# Designing a minibinder against an iron transporter

The binder covers a patch of an iron transporter where a helix lies beside strands and their connecting loops. This surface mixes nonpolar methionine and proline side chains with a tyrosine ring, polar groups and charged residues. The binder, 72 residues long, meets it with a long loop and its third helix.

Target sequence: MDSRGGKVQRRLSDLKPGEGGKIVRITGPPSLRRRLLDMGLVKGAYIEVVRKAPLGDPMEFLVKGYNLSLRKEECDNVYVST

Starting binder sequence: MEREELIKKIIRLLERIRKGDKERADEASKAIEELRELEGIPQLPNPDYFEGDPEVFYWNVENLIETLKKLQ

Folding the sequences together gives this model.
């Protein structure tokens, strides 16, 4: 329903430390999407940016009770509703 | 194996991985899978998910150690 557009969705990679949102879409190759899902990045899960490395990559998140670090390119494939 | 002992084992394996003994990654992953079957344990990632990227791998090893120490 809400996946048809009309809402502003942000890429996870564009969020600043302290910001978060509910995951609404994951894109990218099937192998990347499966790996992200296995780590708990699923539609409906809340994810928050904890920090970014000095050069902005990788990024560290809090999701499902644990901290997870991912490359910015991978985070480009995760969209959140803020 | 008891929850506390399993957590201590995983931390020890992760510390060896941090020091360069990457061969412990398979053993750590199996122990993490066993730990996740217990109540109250968050969905921890297996270190194997990050083996292709050394910087991300070691960031996540540190994250795992921190999380496990809090669960003790």
């Amino acid at each position: 329903m809400d996946s048809r557009g009309g809402k502003v969705q942000r890429r996870l990679s564009d969020l600043k430390p302290g910001e978060g949102g509910k995951i609404v879409r994951i894109t990218g190759p099937p192998s990347l999407r499966r790996r992200l899902l296995d780590m708990g990045l699923v539609k409906g899960a809340y994810i928050e940016v904890v920090r970014k490395a000095p050069l902005g990559d990788p990024m560290e998140f809090l999701v499902k009770g644990y901290n997870l670090s991912l490359r910015k390119e991978e985070c480009d494939n995760v969209y959140v509703s803020t | 194996m008891e929850r506390e002992e399993l957590i201590k084992k995983i931390i020890r394996l992760l510390e060896r991985i941090r020091k360069g003994d990457k061969e412990r990654a398979d053993e750590a992953s199996k122990a993490i899978e066993e730990l996740r079957e217990l109540e109250g344990i968050p969905q921890l990632p297996n270190p194997d998910y990050f083996e292709g990227d050394p910087e991300v791998f070691y960031w996540n090893v540190e994250n795992l150690i921190e999380t496990l120490k809090k669960l003790q």

All structures and binding effects here are computed, and only experiments could confirm them. Each candidate carries edits to the template, meaning the best binder so far, which at first is the starting design.

## Helix 3 and the target's strands

Binder Val56 rests against target Pro58 and Arg71, while binder Trp59 spreads across target Arg51, Ala53, Pro58, Glu60 and Ser69. What do Val56Asp and Trp59Phe do together?

Result: Predicted affinity falls sharply, and no reliable binding arrangement emerges. A charge replacing a nonpolar contact may be responsible, but the two effects cannot be separated.

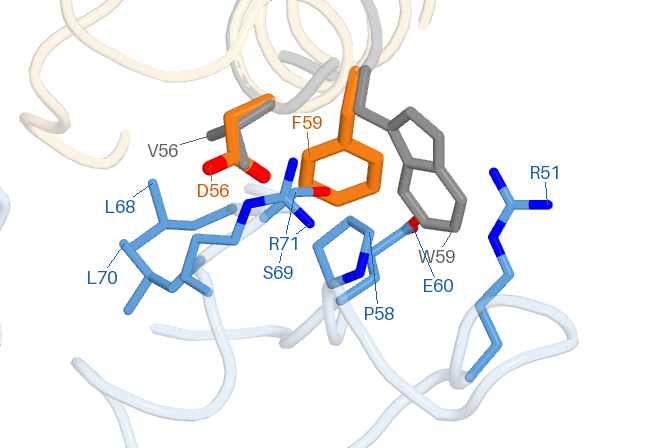
Val56Asp and Trp59Phe overlaid on the template's pose near target Pro58, Glu60 and Arg71, with old side chains gray, new ones orange and target residues blue. Each close-up shows one of several predicted models, with close polar atoms joined by dashes; the description keeps to bonds found in a majority of the models.

What if Trp59Lys alone puts a flexible, positive side chain in place of the ring lying across target Arg51, Pro58 and Glu60?

Result: This candidate is expected to be a weaker binder. Its placement is uncertain, though lysine may be poorly suited to a site that includes the target's positive Arg51.

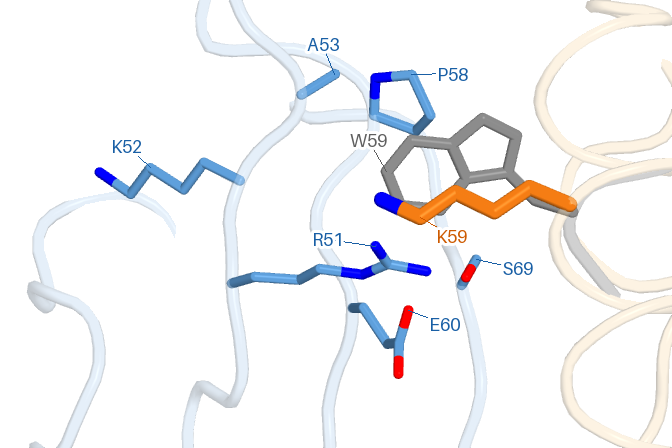
Trp59Lys overlaid on the template's pose, beside target Arg51, Pro58 and Glu60.

In the binder's loop, Pro45 touches target Met39 and Tyr66. How does Pro45Phe fare alongside Val56Glu, which replaces the valine against target Pro58 and Arg71?

Result: Predicted binding is much weaker, with no dependable picture of the contacts. A reshaped loop, the added charge or both could explain it.

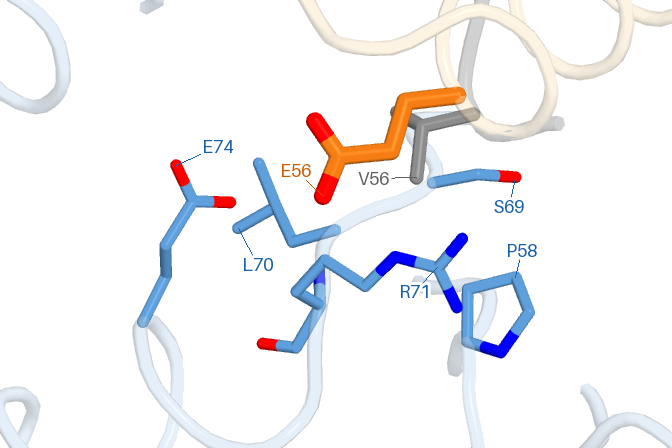
Val56Glu overlaid on the template's pose, near target Pro58 and Arg71.

Trp59Ala leaves a methyl group where the binder's tryptophan reaches target Arg51, Ala53, Pro58, Glu60 and Ser69. Which way does predicted affinity move?

Result: Predicted affinity rises greatly, and this candidate becomes the template. Binder Ala59 only grazes target Ser69, so its own contacts do not explain the gain. Perhaps a small, neutral residue lets the helix settle more comfortably than tryptophan or lysine does. A side chain that touches a broad area is not necessarily helping.

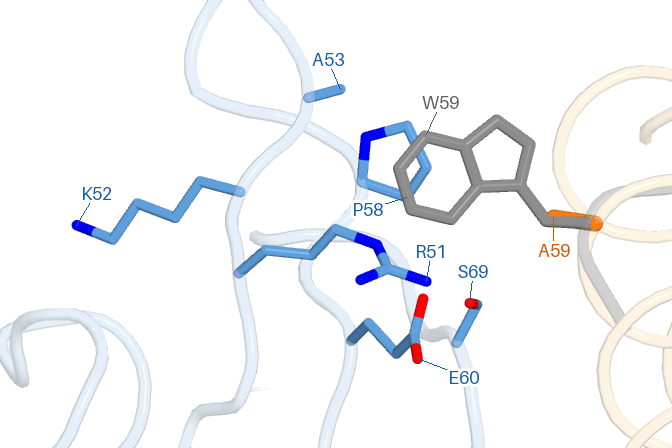
Trp59Ala with target Arg51, Ala53, Pro58, Glu60 and Ser69.

## The binder's outer positions and contact face

Binder Lys8, in helix 1, has no lasting contact with the target. What follows from Lys8Arg?

Result: Predicted binding is essentially unchanged, and the template keeps lysine. Arginine preserves the charge and likewise finds no steady partner on the target, which probably explains the similarity.

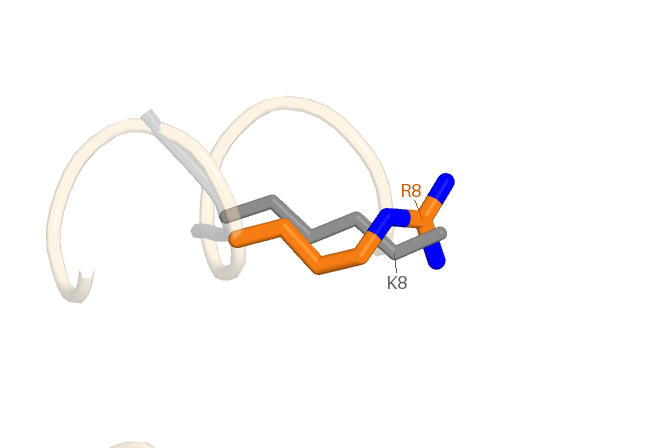
Lys8Arg, with no target residue near enough to be drawn.

What does Val56Glu do by itself, at the binder position that leans on target Pro58 and Arg71?

Result: The edit is predicted to weaken binding severely, leaving no trustworthy arrangement. Although a nearby arginine might seem to invite an acid, this spot probably suits nonpolar contact with the proline ring and the arginine's carbon chain.

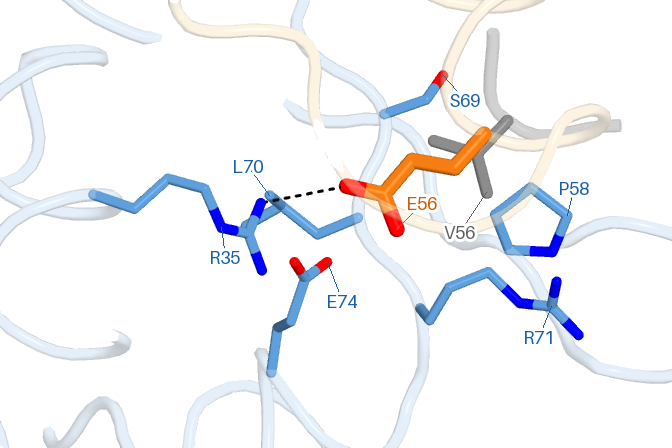
Val56Glu among target Pro58, Ser69, Arg71 and Glu74.

Binder Met1 has no stable target contact, while binder Gln43, in the long loop, hydrogen-bonds to the backbone of target Asp38. How do Met1Asn and Gln43Pro fare together?

Result: Predicted binding is stronger, and both edits join Trp59Ala in the template. Binder Asn1 remains unengaged, but Pro43 nestles against target Met39, Gly40, Lys64 and Tyr66. Binder Tyr49 also gains contact with target Arg35, while binder Pro42 loses target Gly65. Proline plausibly stiffens the loop and supplies a fitting nonpolar surface, although neither edit is tested alone.

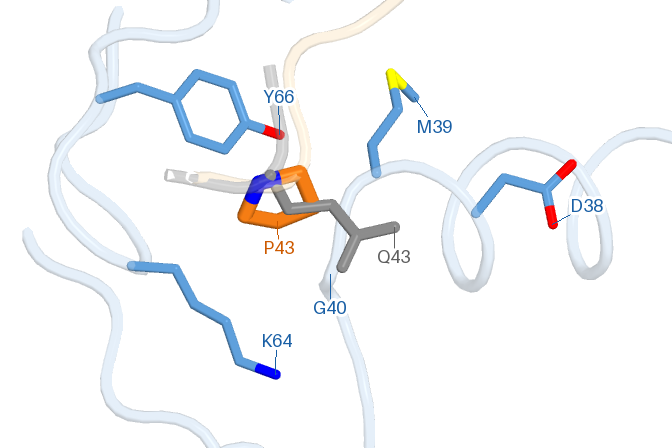
Gln43Pro beside target Asp38, Met39, Gly40, Lys64 and Tyr66.

## Around target Pro58, Ser69 and Arg71

Binder Tyr49 touches target Arg35 and Met39 and hydrogen-bonds to Asp38. In helix 3, binder Glu55 touches target Pro58 and forms a salt bridge with Arg71. What happens with Tyr49Phe plus Glu55Lys?

Result: The pair is expected to hurt considerably. Binder Phe49 touches only target Asp38, without the hydrogen bond, and binder Lys55 keeps target Pro58 but loses the salt bridge. Binder Asp53 and Val56 gain contacts, while Pro42 and Pro43 lose some. Removing the hydroxyl and reversing the charge could both contribute.

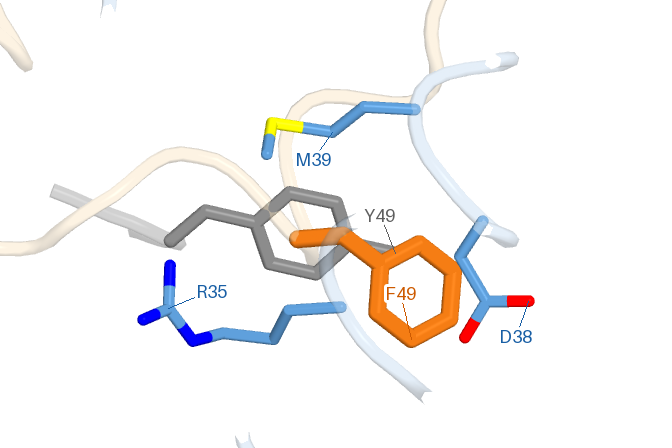
Tyr49Phe with target Arg35, Asp38 and Met39.

Further along helix 3, binder Asn63 lies against target Asn67 and hydrogen-bonds to Ser69. How does Asn63Thr, another small polar residue, compare?

Result: Predicted affinity falls steeply. Threonine touches target Glu60 and Asn67 and hydrogen-bonds to the Asn67 backbone, but the bond to Ser69 disappears, as does binder Tyr49's contact with target Arg35. The new hydrogen bond apparently cannot stand in for the original one.

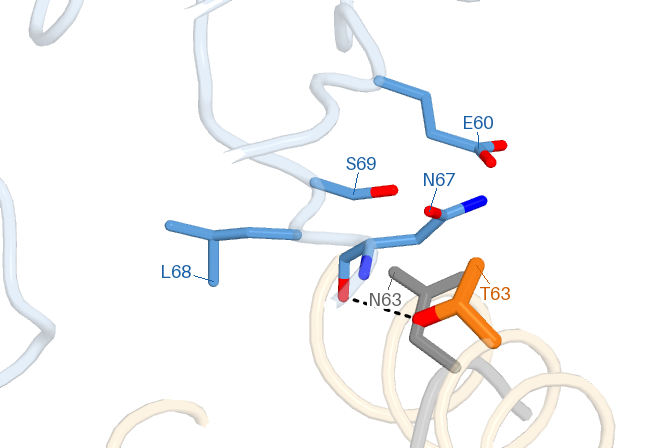
Asn63Thr near target Glu60, Asn67 and Ser69.

Binder Asn60 sits against target Ser69 and hydrogen-bonds to its backbone, whereas binder Glu37, in helix 2, has no regular target partner. What comes of Glu37Gly with Asn60Phe?

Result: This candidate is expected to be a far weaker binder, and its position on the target is unresolved. Phenylalanine's side chain cannot make the hydrogen bond, and glycine may separately destabilize helix 2.

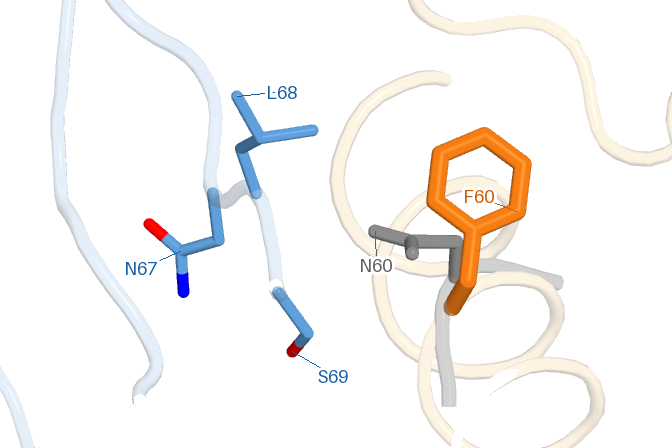
Asn60Phe overlaid on the template's pose, by target Asn67, Leu68 and Ser69.

Val56Trp and Asn63Tyr put aromatic rings where valine meets target Pro58 and Arg71 and asparagine meets target Asn67 and Ser69. What is their joint effect?

Result: They are predicted to weaken binding greatly, and no convincing complex forms in the model. Either ring might crowd helix 3 away from the target.

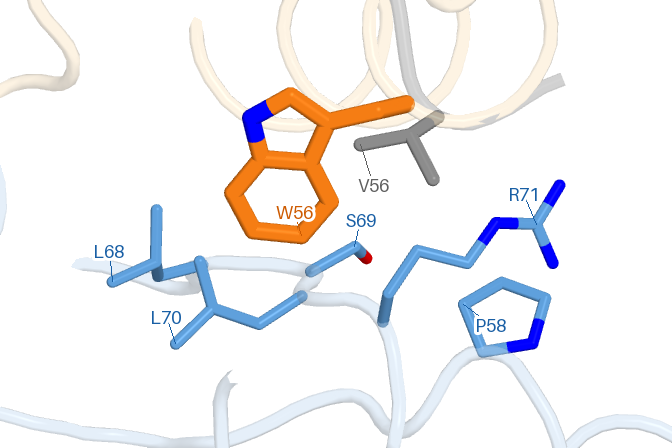
Val56Trp overlaid on the template's pose, near target Pro58, Ser69 and Arg71.

Asn60Asp keeps the shape of the binder residue bonded to target Ser69's backbone but turns its amide into an acid. How does it fare?

Result: Predicted binding is far weaker, and the contacts are uncertain. Asparagine's side chain can donate a hydrogen bond and charged aspartate's cannot, suggesting that the target backbone needs a donor here.

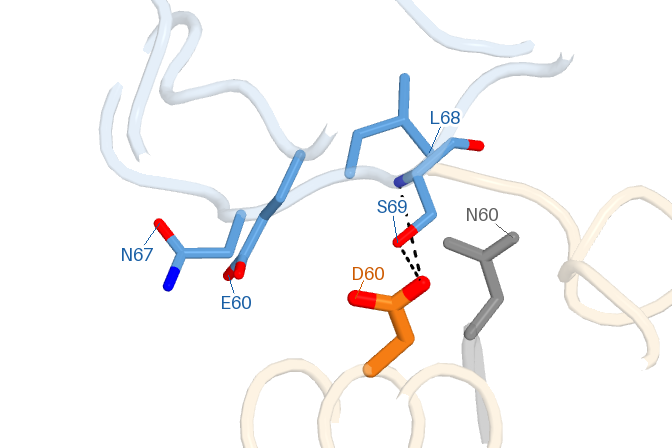
Asn60Asp with target Glu60, Asn67, Leu68 and Ser69.

Binder Glu55 contacts target Pro58 and pairs with Arg71. What happens when Glu55Ile makes it nonpolar?

Result: Predicted affinity falls a long way. Isoleucine still touches target Pro58 but forms no salt bridge. Binder Asp53 gains packing against target Arg71, while binder Pro42 loses target Tyr66 and binder Pro43 loses target Met39 and Gly40. The Glu55Lys candidate shares these losses, so the charge pair may help position the whole binder.

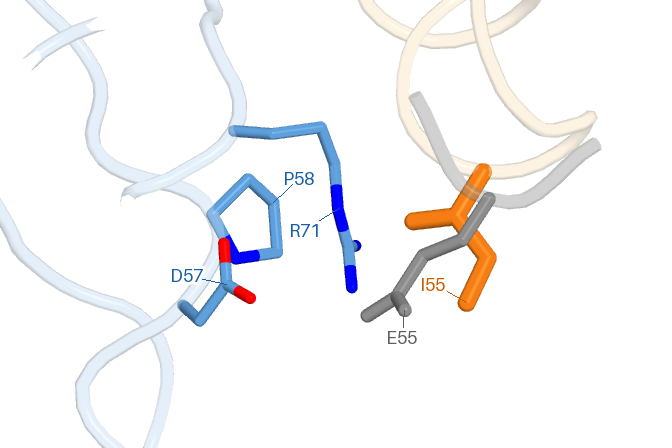
Glu55Ile beside target Asp57, Pro58 and Arg71.

What does Asn60Ile do, placing a branched hydrocarbon where the binder's amide bonds to the backbone of target Ser69?

Result: The edit is expected to hurt badly, and the binder cannot be placed with confidence. Like phenylalanine and aspartate, isoleucine lacks a side-chain donor, which supports the importance of that hydrogen bond.

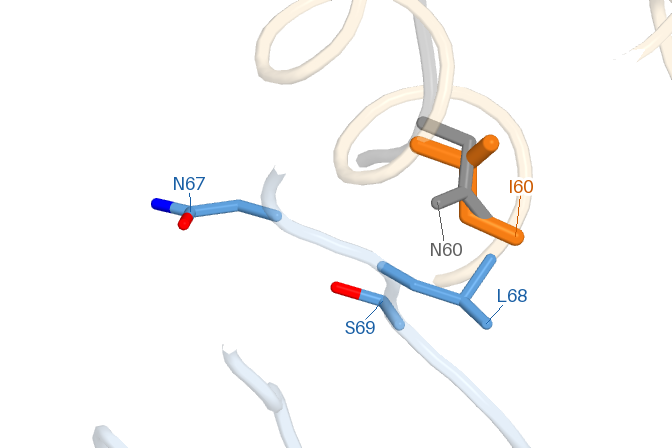
Asn60Ile overlaid on the template's pose, next to target Asn67, Leu68 and Ser69.

Val56Ala trims the binder side chain that meets target Pro58 and Arg71. What is the effect of a smaller residue here?

Result: Predicted binding is much weaker, with no settled arrangement. Alanine probably leaves a gap that valine fills, so nonpolar character alone appears insufficient.

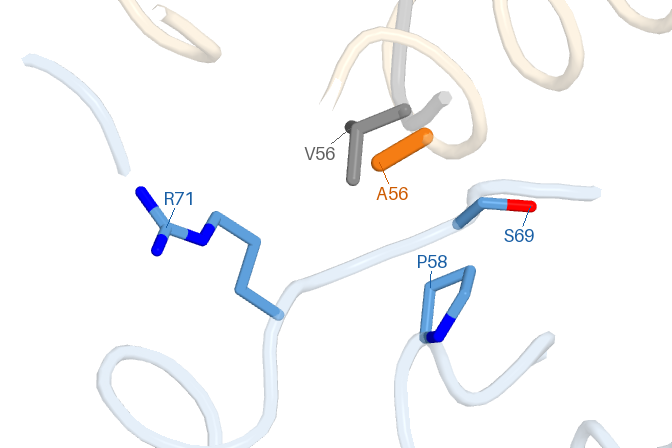
Val56Ala with target Pro58, Ser69 and Arg71.

## Nonpolar contacts in the loop and helix 3

In the binder's loop, Leu44 touches target Tyr66 and Phe50 touches target Met39. How does the combination of Leu44Ala and Phe50Gln compare with the template?

Result: It is expected to be a much weaker binder, and its contacts cannot be read reliably. Both edits remove hydrophobic surface, a plausible cause, though their individual shares are unknown.

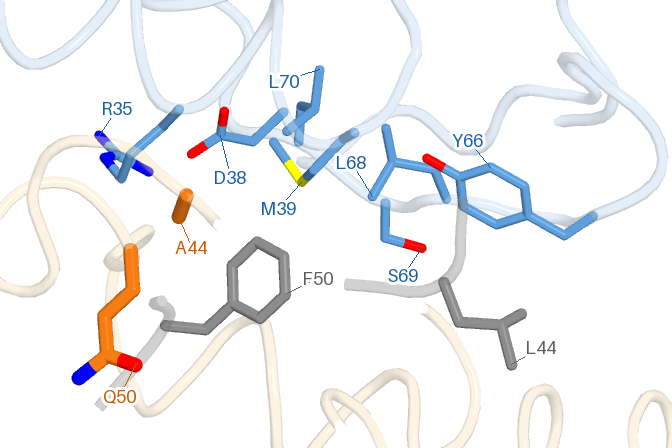
Leu44Ala and Phe50Gln overlaid on the template's pose, near target Met39, Tyr66 and Leu68.

Binder Glu66 just brushes target Asn67. What happens when Glu66Thr removes that acid while Val56Glu adds one at the contact with target Pro58 and Arg71?

Result: Predicted affinity falls heavily, and the binding geometry is unclear. Val56Glu alone has a similar effect on an earlier template, so it may suffice to explain this one, leaving little to learn about Glu66Thr.

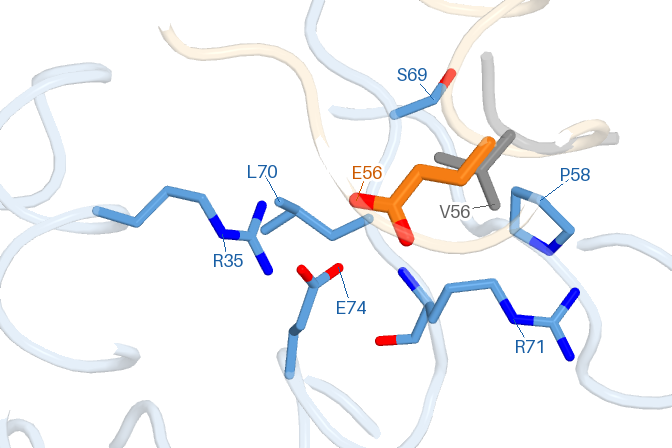
Val56Glu near target Pro58, Leu70, Arg71 and Glu74.

Binder Pro45 lies against target Met39 and Tyr66. What does Pro45Gln do?

Result: It is predicted to weaken binding substantially, with no well-defined complex. Flexible, polar glutamine probably gives up both the ring's compact nonpolar contact and its restraint on the loop.

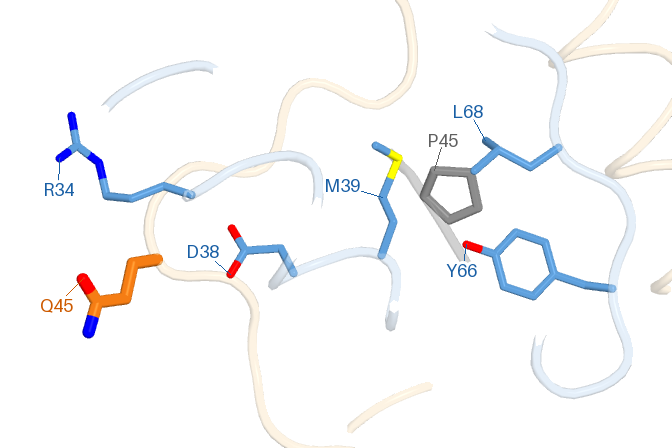
Pro45Gln overlaid on the template's pose, beside target Met39 and Tyr66.

Binder Val56 contacts target Pro58 and Arg71, and binder Ala59 lightly meets target Ser69. What follows when Val56Arg and Ala59Glu make both positions charged?

Result: Predicted binding is far weaker, and no credible placement is found. The new arginine may repel target Arg71, while the glutamate restores bulk and brings a like charge near target Glu60. Either could be responsible.

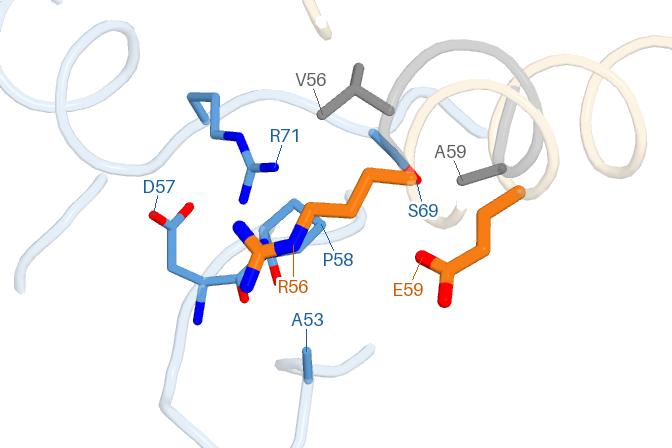
Val56Arg and Ala59Glu overlaid on the template's pose, near target Pro58, Ser69 and Arg71.

## The whole interface

The best design overall carries Met1Asn, Gln43Pro and Trp59Ala. It is predicted to bind much more strongly than the starting design, and its interface is modelled with confidence.

Final binder sequence: NEREELIKKIIRLLERIRKGDKERADEASKAIEELRELEGIPPLPNPDYFEGDPEVFYANVENLIETLKKLQ

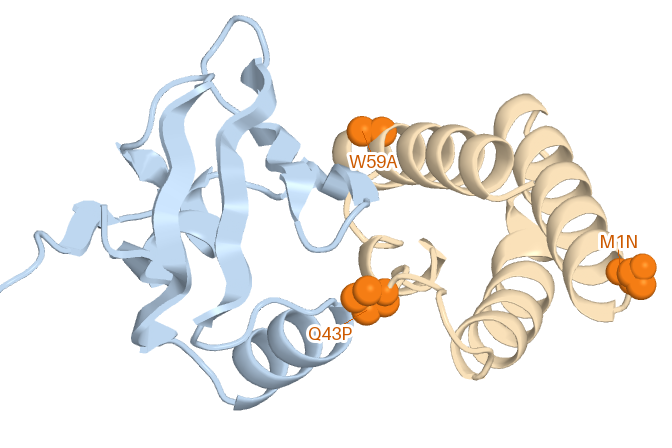
The final complex, with the target pale blue, the binder pale orange and the side chains changed from the start as orange spheres.

In the binder's loop, the predictions favor a nonpolar surface over target Met39 and Tyr66, supplied by binder Pro42, Pro43, Leu44, Pro45 and Phe50. Binder Tyr49 adds a hydrogen bond to target Asp38. Of these binder positions, only Pro45 is tested by a single edit, so the case for the others is less direct.

Along helix 3, the predictions favor an acid at binder position 55, joining binder Asp53 in pairing with target Arg71, and a valine-sized nonpolar residue at 56 against target Pro58 and Arg71. They also favor a small, neutral residue at binder position 59, and asparagines at 60 and 63 to hydrogen-bond with target Ser69.

The changes to avoid in the binder, according to these predictions, are removing the acid at 55, charging or shrinking 56, placing a long or bulky side chain at 59, and replacing Pro45, Asn60 or Asn63. Extra bulk at 56 also looks unfavorable, though it is seen only alongside another edit or an added charge.